Nanobody mutants against a bacterial DUF1667 domain-containing protein

Target, a DUF1667 domain-containing protein from bacteria: MPERDIICIGCPMGCSLNVTVENGEVRSVRGNLCNRGVRYAHDEVTAPKRMVTSLIRVGDQGPPLSVRTDKPIDKALIFPCLDAIRQARVNLPVRRGDVVIERVLGTDVNIIATRDLG

Starting nanobody (numbered sequentially, not by an antibody scheme): QVQLQESGGGLVQAGGSLRLSCTTSGFTSDRVFLSWFRQAPGEEREFVGAINIIRGKLYYADSVKGRFTISRDNAKNTFYLQMNSLKTEDTAVYYCAAFVFDPGRVKSQAYWGQGTQVTVSS

This is the structural model for those sequences.
């Protein structure tokens, strides 16, 4: 039965979890100290999500502007998301928190500026 | 008038293969990601794979990498998902989608097909 080792980040304890997976489903979780570890293992196996940070171009030749997702995006979408940011452009002025790409790749995740420019 | 239509779904035994097609029309720009997503009952819609049309760059979810292949036939305006070595966990409704954006516009435009059922029996 396939096993995976992951570190729970659901609380400060950082439990080392051993997760048994069968047919894409979590069958067992060991090493957790609380129920957060069980849910974390399930979510990490079935729907891992990550914050993304990057740089967006200002116009065609302007300086790069730092941006990030406003909440975690599906891990499988990280590279397509970076690719979308690479192709996008923003025009000045920009304020920290401004949405520079709304609902990236059709998700509910926005790309926002992390500083003022302009 | 962007339109997407999936076809090719059906019932298949585990270990088998199936090819999905997505016929596309109405694009006015090459600034498009064409993608496949899937959704099993009670689950969130899950990314399967995509192609960035301008760059020709392909992306796959880890769960399907090595088993599924995306390709295009530009003459037929058709986008394919070849699914090999199918597993019961691949059972889902499969959607093709187009994500269109224009530089200088905040809102990306998303277009979705109606979905096609794939069922993998053991």
């Amino acid at each position: 039965m396939p096993e995976r080792d992951i570190i729970c980040i659901g609380c400060p304890m950082g439990c080392s979890l051993n997760v048994t997976v069968e047919n894409g489903e979590v069958r067992s979780v060991r090493g957790n100290l609380c129920n957060r570890g069980v849910r974390y293992a399930h979510d990490e196996v079935t729907a891992p999500k990550r914050m993304v940070t990057s740089l967006i171009r200002v116009g065609d030749q302007g300086p790069p502007l730092s941006v990030r997702t406003d909440k975690p995006i599906d891990k499988a979408l990280i590279f397509p998301c970076l690719d979308a940011i690479r192709q996008a452009r923003v025009n000045l002025p920009v304020r920290r928190g401004d949405v520079v790409i709304e609902r990236v790749l059709g998700t509910d995740v926005n790309i926002i500026a992390t500083r003022d420019l302009g | 008038q962007v339109q997407l239509q999936e076809s090719g779904g059906g019932l298949v035994q585990a270990g088998g293969s199936l090819r999905l097609s997505c016929t596309t029309s109405g694009f006015t720009s090459d600034r498009v990601f064409l993608s496949w997503f899937r959704q099993a009952p009670g689950e969130e819609r899950e990314f399967v794979g995509a192609i960035n049309i301008i760059r020709g760059k392909l992306y796959y979810a880890d769960s399907v990498k090595g088993r599924f292949t995306i390709s295009r036939d530009n003459a037929k305006n058709t986008f394919y998902l070849q699914m090999n070595s199918l597993k019961t966990e691949d059972t889902a409704v499969y959607y093709c989608a187009a994500f269109v954006f224009d530089p200088g516009r905040v809102k990306s435009q998303a277009y979705w097909g109606q979905g096609t059922q794939v069922t993998v029996s053991s």

Nothing was measured in the lab: every structure and outcome here was a computed prediction.

Mutant 1. F99R was dropped, as it was predicted to bind the target far worse than the starting nanobody, which served as the baseline. F99, in the binder's CDR3, had rested against the target loop residues L105 and G106. With arginine there, the nanobody could not be placed reliably on the target. The likely cause was the exchange of a nonpolar ring for a charged group, which is costly to bury against a leucine.

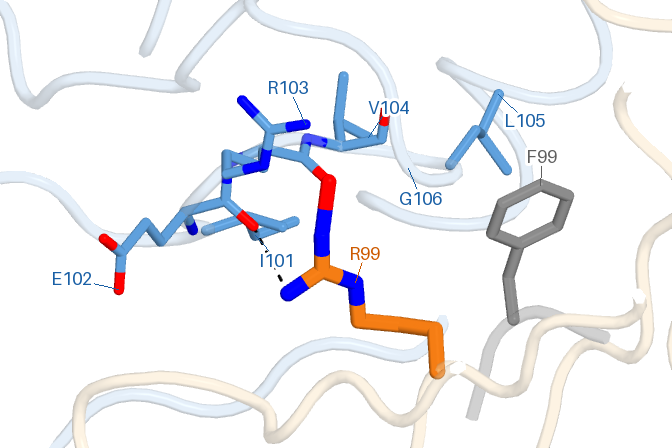
F99R near target residues I101 to G106, with the old side chain in gray, the new one in orange and the target's residues in blue. Here and below, any dashes link polar atoms that lie close in one sampled model; a bond that most other predictions lack is treated as absent in the text.

Mutant 2. For Y59N, the predicted affinity declined sharply. Y59, in the binder's CDR2, had lain against F79, P80 and D83 on a helical stretch of the target and made a hydrogen bond to D83. The mutant gave no dependable model of the complex. Asparagine can also form hydrogen bonds, but it was probably too short and polar to replace the ring's cover of the helix.

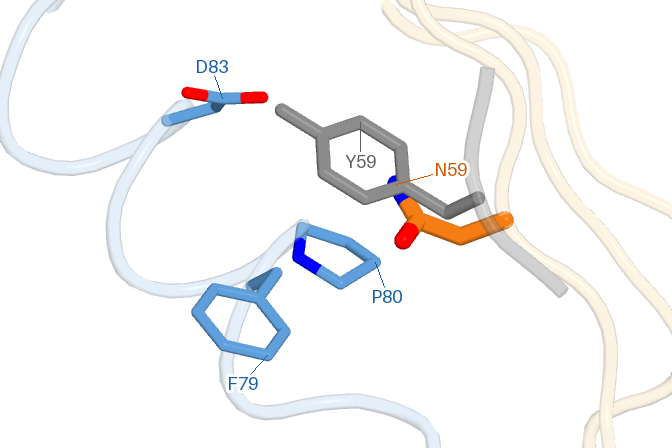
Y59N beside target residues F79, P80 and D83.

Mutant 3. Under F99L, predicted binding to the target was worse. The phenylalanine had contacted target L105 and G106, whereas the leucine met I101, V104 and L105. Elsewhere, binder F37 reached target L105 and T107, and binder W112 gained a hydrogen bond to the target's G106 backbone. Binder F33 left target P80, and binder S108 lost its hydrogen bond to the target's R103 backbone. The interface seemed to resettle around the smaller side chain without making up for the ring.

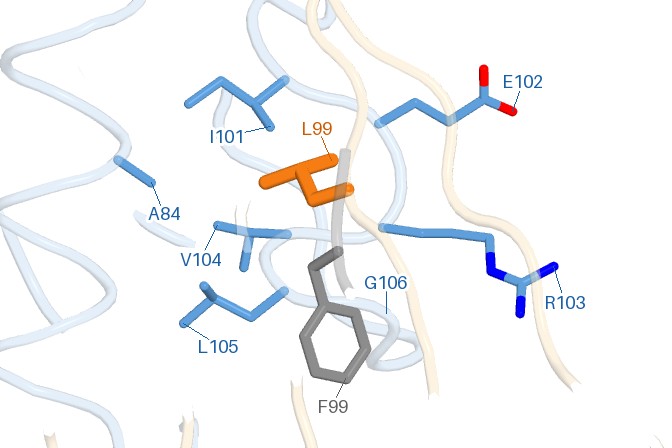
F99L with target A84 and residues I101 to G106.

Mutant 4. Y59R was discarded, with far weaker binding predicted. Where the tyrosine had covered target F79 and P80 and bonded to D83, the arginine left no trustworthy bound arrangement to inspect. It could in principle have paired with the aspartate, so the result suggested that an opposite charge was no substitute for an aromatic ring seated on the helix.

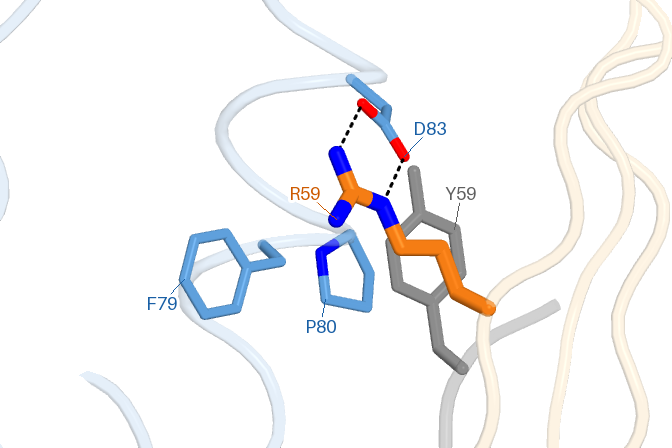
Y59R beside target residues F79, P80 and D83.

Mutant 5. For S108R, the computed affinity fell. S108, in the binder's CDR3, had hydrogen-bonded to the backbone of target E102 and R103. The arginine kept the bond to R103 and leaned on target I101 and V104, but the bond to E102 disappeared, as did the contact between binder F33 and target P80. A small hydroxyl side chain may have fitted this close to the loop's backbone more easily than a long, charged one.

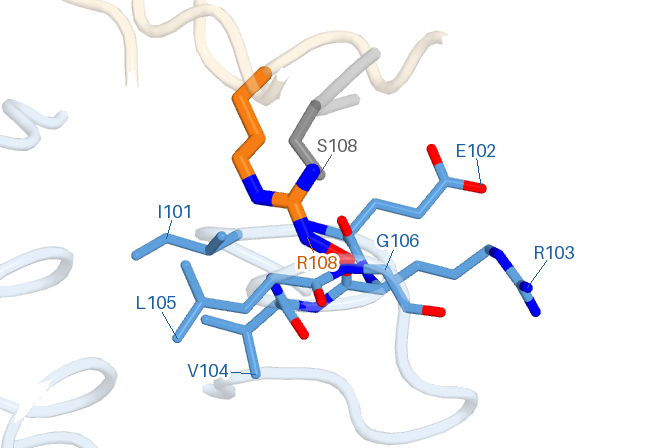
S108R along target residues I101 to G106.

Mutant 6. Under F101G, modelled binding was essentially unaffected, and the mutation was not kept. The ring of binder F101, in CDR3, had touched target A84 and Q87. Glycine made no lasting contact, while binder V106 picked up one with target I101. Either the ring contributed little, or a small adjustment of CDR3 offset its removal.

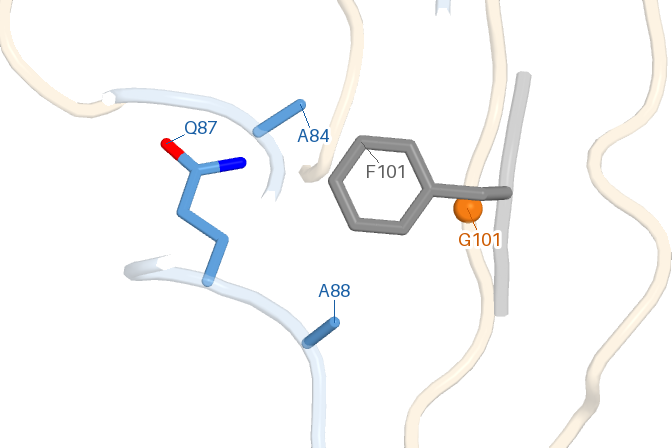
F101G near target residues A84, Q87 and A88.

Mutant 7. F33Y was rejected because it was expected to bind far worse. F33, in the binder's CDR1, had sat between the target's helix (P80, D83 and A84) and its loop residue L105. With tyrosine, no convincing complex emerged. Since the only addition was a hydroxyl, the site probably lacked either the room for it or a partner to satisfy it once buried.

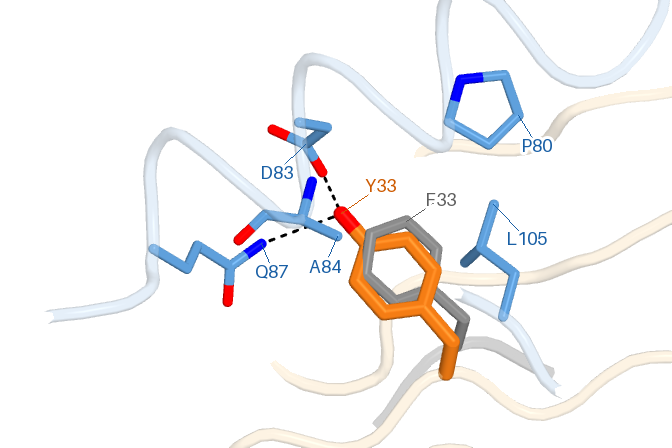
F33Y among target residues P80, D83, A84, Q87 and L105.

Mutant 8. For F99I, the predicted affinity declined. Isoleucine retained the phenylalanine's contact with target L105 but not with G106, and binder R31 came to rest against target Q87. As with leucine, hydrophobicity alone appeared insufficient, perhaps because a branched side chain covered the loop less well than a broad, flat ring.

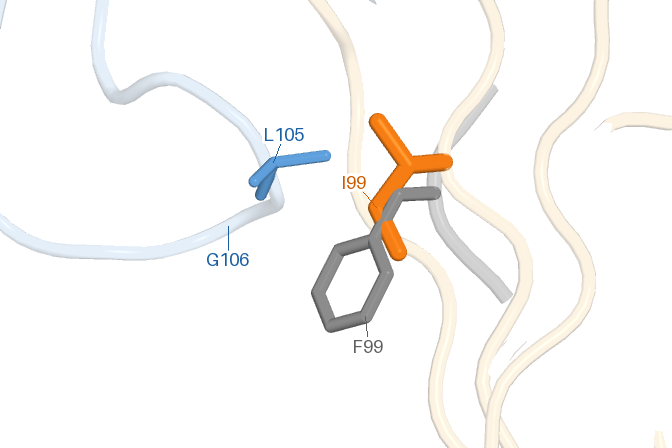
F99I beside target residues L105 and G106.

Mutant 9. Under F33V, computed binding was far worse. The phenylalanine had spanned target P80, D83, A84 and L105, while the valine only grazed L105. Binder R31 formed a salt bridge with target D60, and binder S108 lost its bond to the target's R103 backbone. Valine was presumably too small to bridge helix and loop. Together with F33Y, this pointed to a site closely matched to phenylalanine.

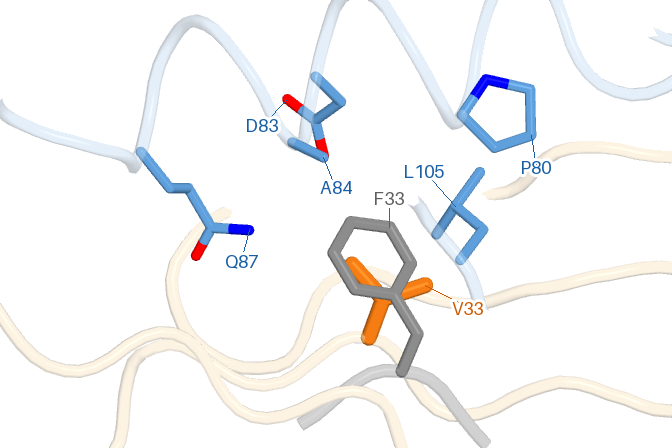
F33V among target residues P80, D83, A84, Q87 and L105.

Mutant 10. P103Y brought neither gain nor loss in predicted binding, so the starting nanobody remained the baseline. P103, in the binder's CDR3, had rested on target R89. Tyrosine preserved that contact and added hydrogen bonds to target D60 and the backbone of target G59. Such bonds on a surface loop compete with water, which may explain why they brought no net benefit.

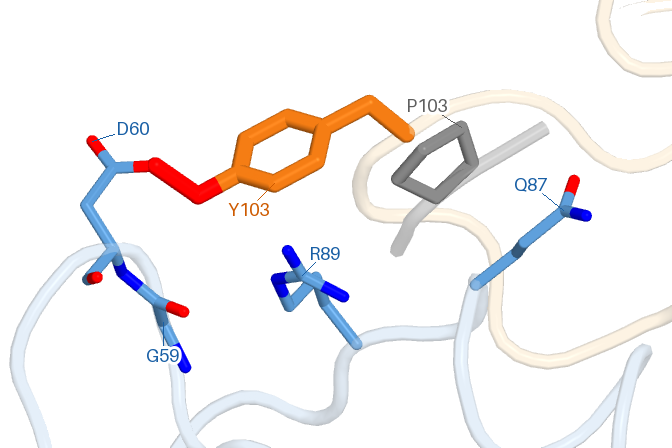
P103Y near target residues G59, D60, Q87 and R89.

Mutant 11. For A110T, the predicted affinity improved, and this mutant became the baseline. A110, in the binder's CDR3, had only brushed target G106. Threonine settled against that glycine and hydrogen-bonded to its backbone, although binder S108 gave up its bond to the target's R103 backbone. Glycine leaves the main chain accessible, and a short side chain bearing both a hydroxyl and a methyl group seemed well suited to use that opening.

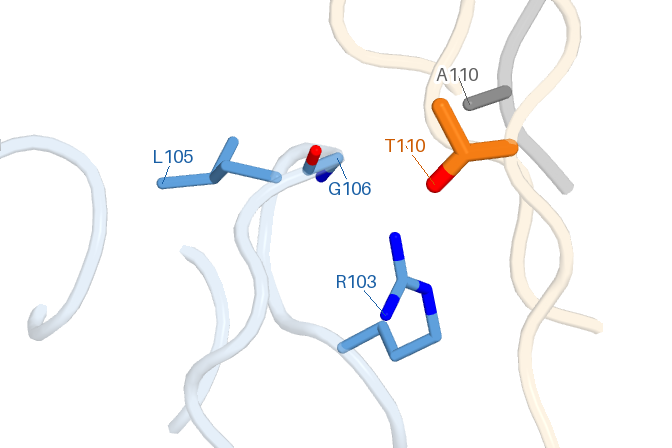
A110T beside target residues R103, L105 and G106.

Mutant 12. Under V106Y, modelled binding was better, and the mutation joined A110T in the baseline. In the A110T model, V106 of the binder's CDR3 had made only glancing contact with target V99 and V100. Tyrosine lay against a different patch of target loops, formed by G59, R89, V90 and N91. The larger ring probably helped by reaching surface that valine had left uncovered.

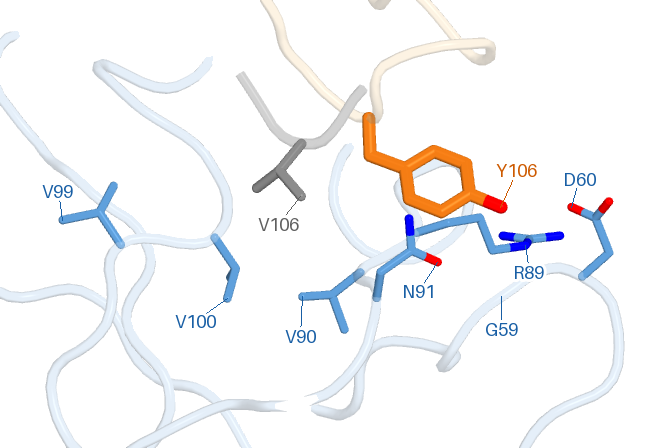
V106Y with target residues G59, D60, R89, V90, N91, V99 and V100.

Mutant 13. R55S made no real difference to predicted binding and was not carried forward. R55, in the binder's CDR2, had lain against target D83 and formed a salt bridge with it, but had also been close to the positively charged target R86. Serine scarcely reached D83. Removing an attraction and a repulsion together may have left the balance unchanged.

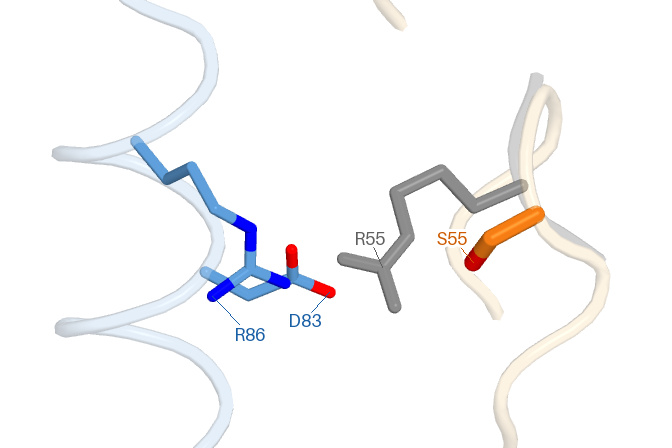
R55S near target residues D83 and R86.

Mutant 14. For F99H, the expected affinity dropped steeply. In this baseline, binder F99 had contacted target V104 and L105, and histidine kept only L105. Histidine is flat and aromatic, but smaller and much more polar than phenylalanine. The result suggested that this hydrophobic stretch of loop needed nonpolar bulk as well as a ring.

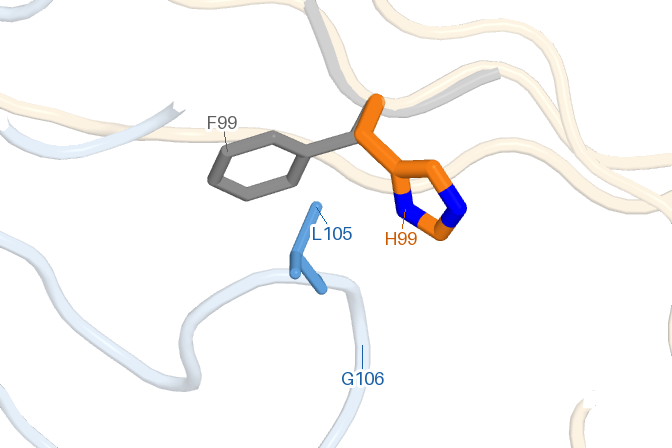
F99H beside target L105 and G106, with the old binder superimposed on the new pose.

Mutant 15. Under V32Y, predicted binding was better, and the mutation was added to the baseline, making it A110T+V106Y+V32Y. V32, in the binder's CDR1, had just skimmed target Q87, and the tyrosine had no consistent contact with the target. The contacts therefore did not explain the gain. An effect on the shape of CDR1, next to binder F33, was possible but untested.

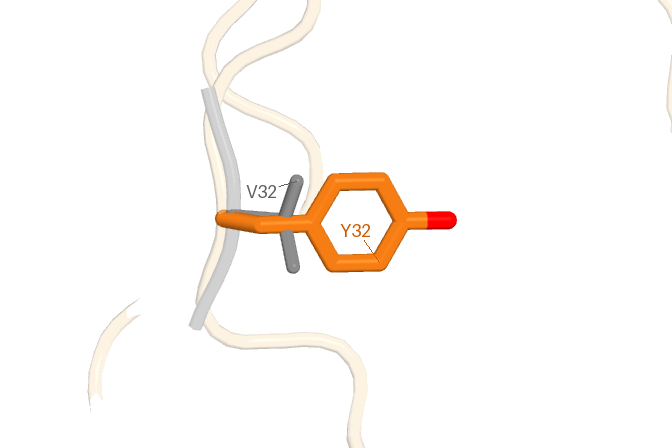
V32Y, with no target residue near enough to be drawn.

Mutant 16. I53V was predicted to bind about as well as the baseline and was left out. Neither isoleucine nor valine at this position in the binder's CDR2 stayed in touch with the target. The neutral result was consistent with trimming a single carbon from a side chain that took no direct part in the interface.

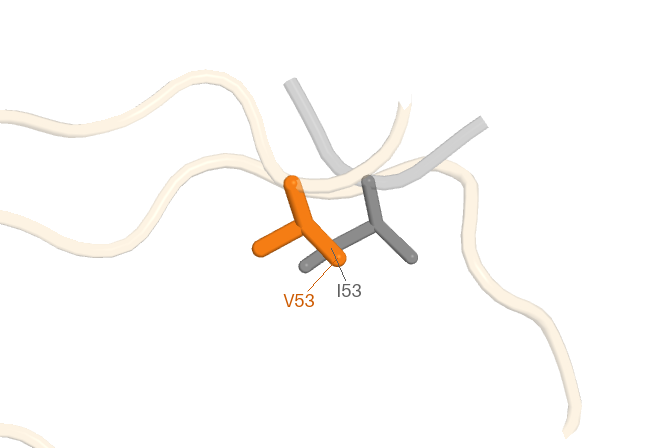
I53V, with no target residue within drawing distance.

Mutant 17. For F99L, now made on the A110T+V106Y+V32Y baseline, the computed affinity declined sharply. Binder F99 had contacted target I101, V104 and L105, and leucine lost V104. Binder F37 gained contacts with target L105, G106 and T107, while binder T110 lost both its packing and its hydrogen bond at target G106. The penalty was larger than in mutant 3, possibly because the rearrangement now also undid what A110T had added.

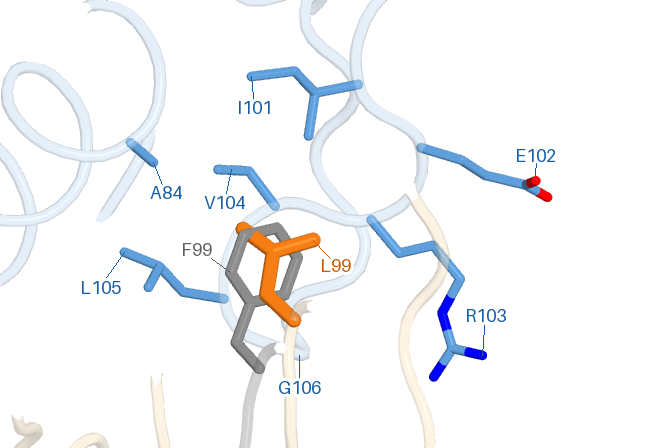
F99L with target A84 and the stretch from I101 to G106.

The best design overall was V32Y+V106Y+A110T, which had a confidently modelled interface and was predicted to bind far better than the starting nanobody.

Its sequence: QVQLQESGGGLVQAGGSLRLSCTTSGFTSDRYFLSWFRQAPGEEREFVGAINIIRGKLYYADSVKGRFTISRDNAKNTFYLQMNSLKTEDTAVYYCAAFVFDPGRYKSQTYWGQGTQVTVSS

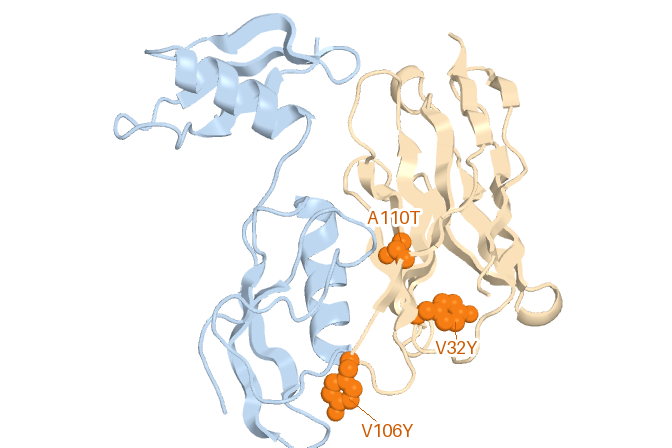
The whole final complex, with the target in pale blue, the binder in pale orange and the side chains that differ from the start as orange spheres.

The predictions favored an aromatic core at binder positions 33, 59 and 99. Phenylalanine at 33 bridged the target's helix at D83 and A84 to its loop at L105. Tyrosine at 59 covered target F79 and P80 and bonded to D83, and phenylalanine at 99 lay on target I101, V104 and L105. Around this core, they favored threonine at binder position 110, bonded to the target's G106 backbone, and tyrosine at binder position 106, against target G59 and R89 to N91, with a hydrogen bond to N91 in the final model. Tyrosine at binder position 32 was also preferred, for no evident reason.

Other contacts in the final model were never tested by mutation. These included binder F47 on target A76, L77 and P80, binder N52 bonded to target D83 and Q87, binder E44 paired with target K49, and a main-chain hydrogen bond between binder R105 and target R89.

The predictions disfavored every replacement tried in the binder's core: arginine at 59 or 99, a smaller polar residue at either, an aliphatic residue at 33 or 99, and even an added hydroxyl at 33. They also preferred serine to arginine at binder position 108. Binder positions 53, 55, 101 and 103 each tolerated the one mutation tried, even where a salt bridge or ring was removed or hydrogen bonds were added, so a contact in the model was not in itself evidence of a contribution to predicted affinity.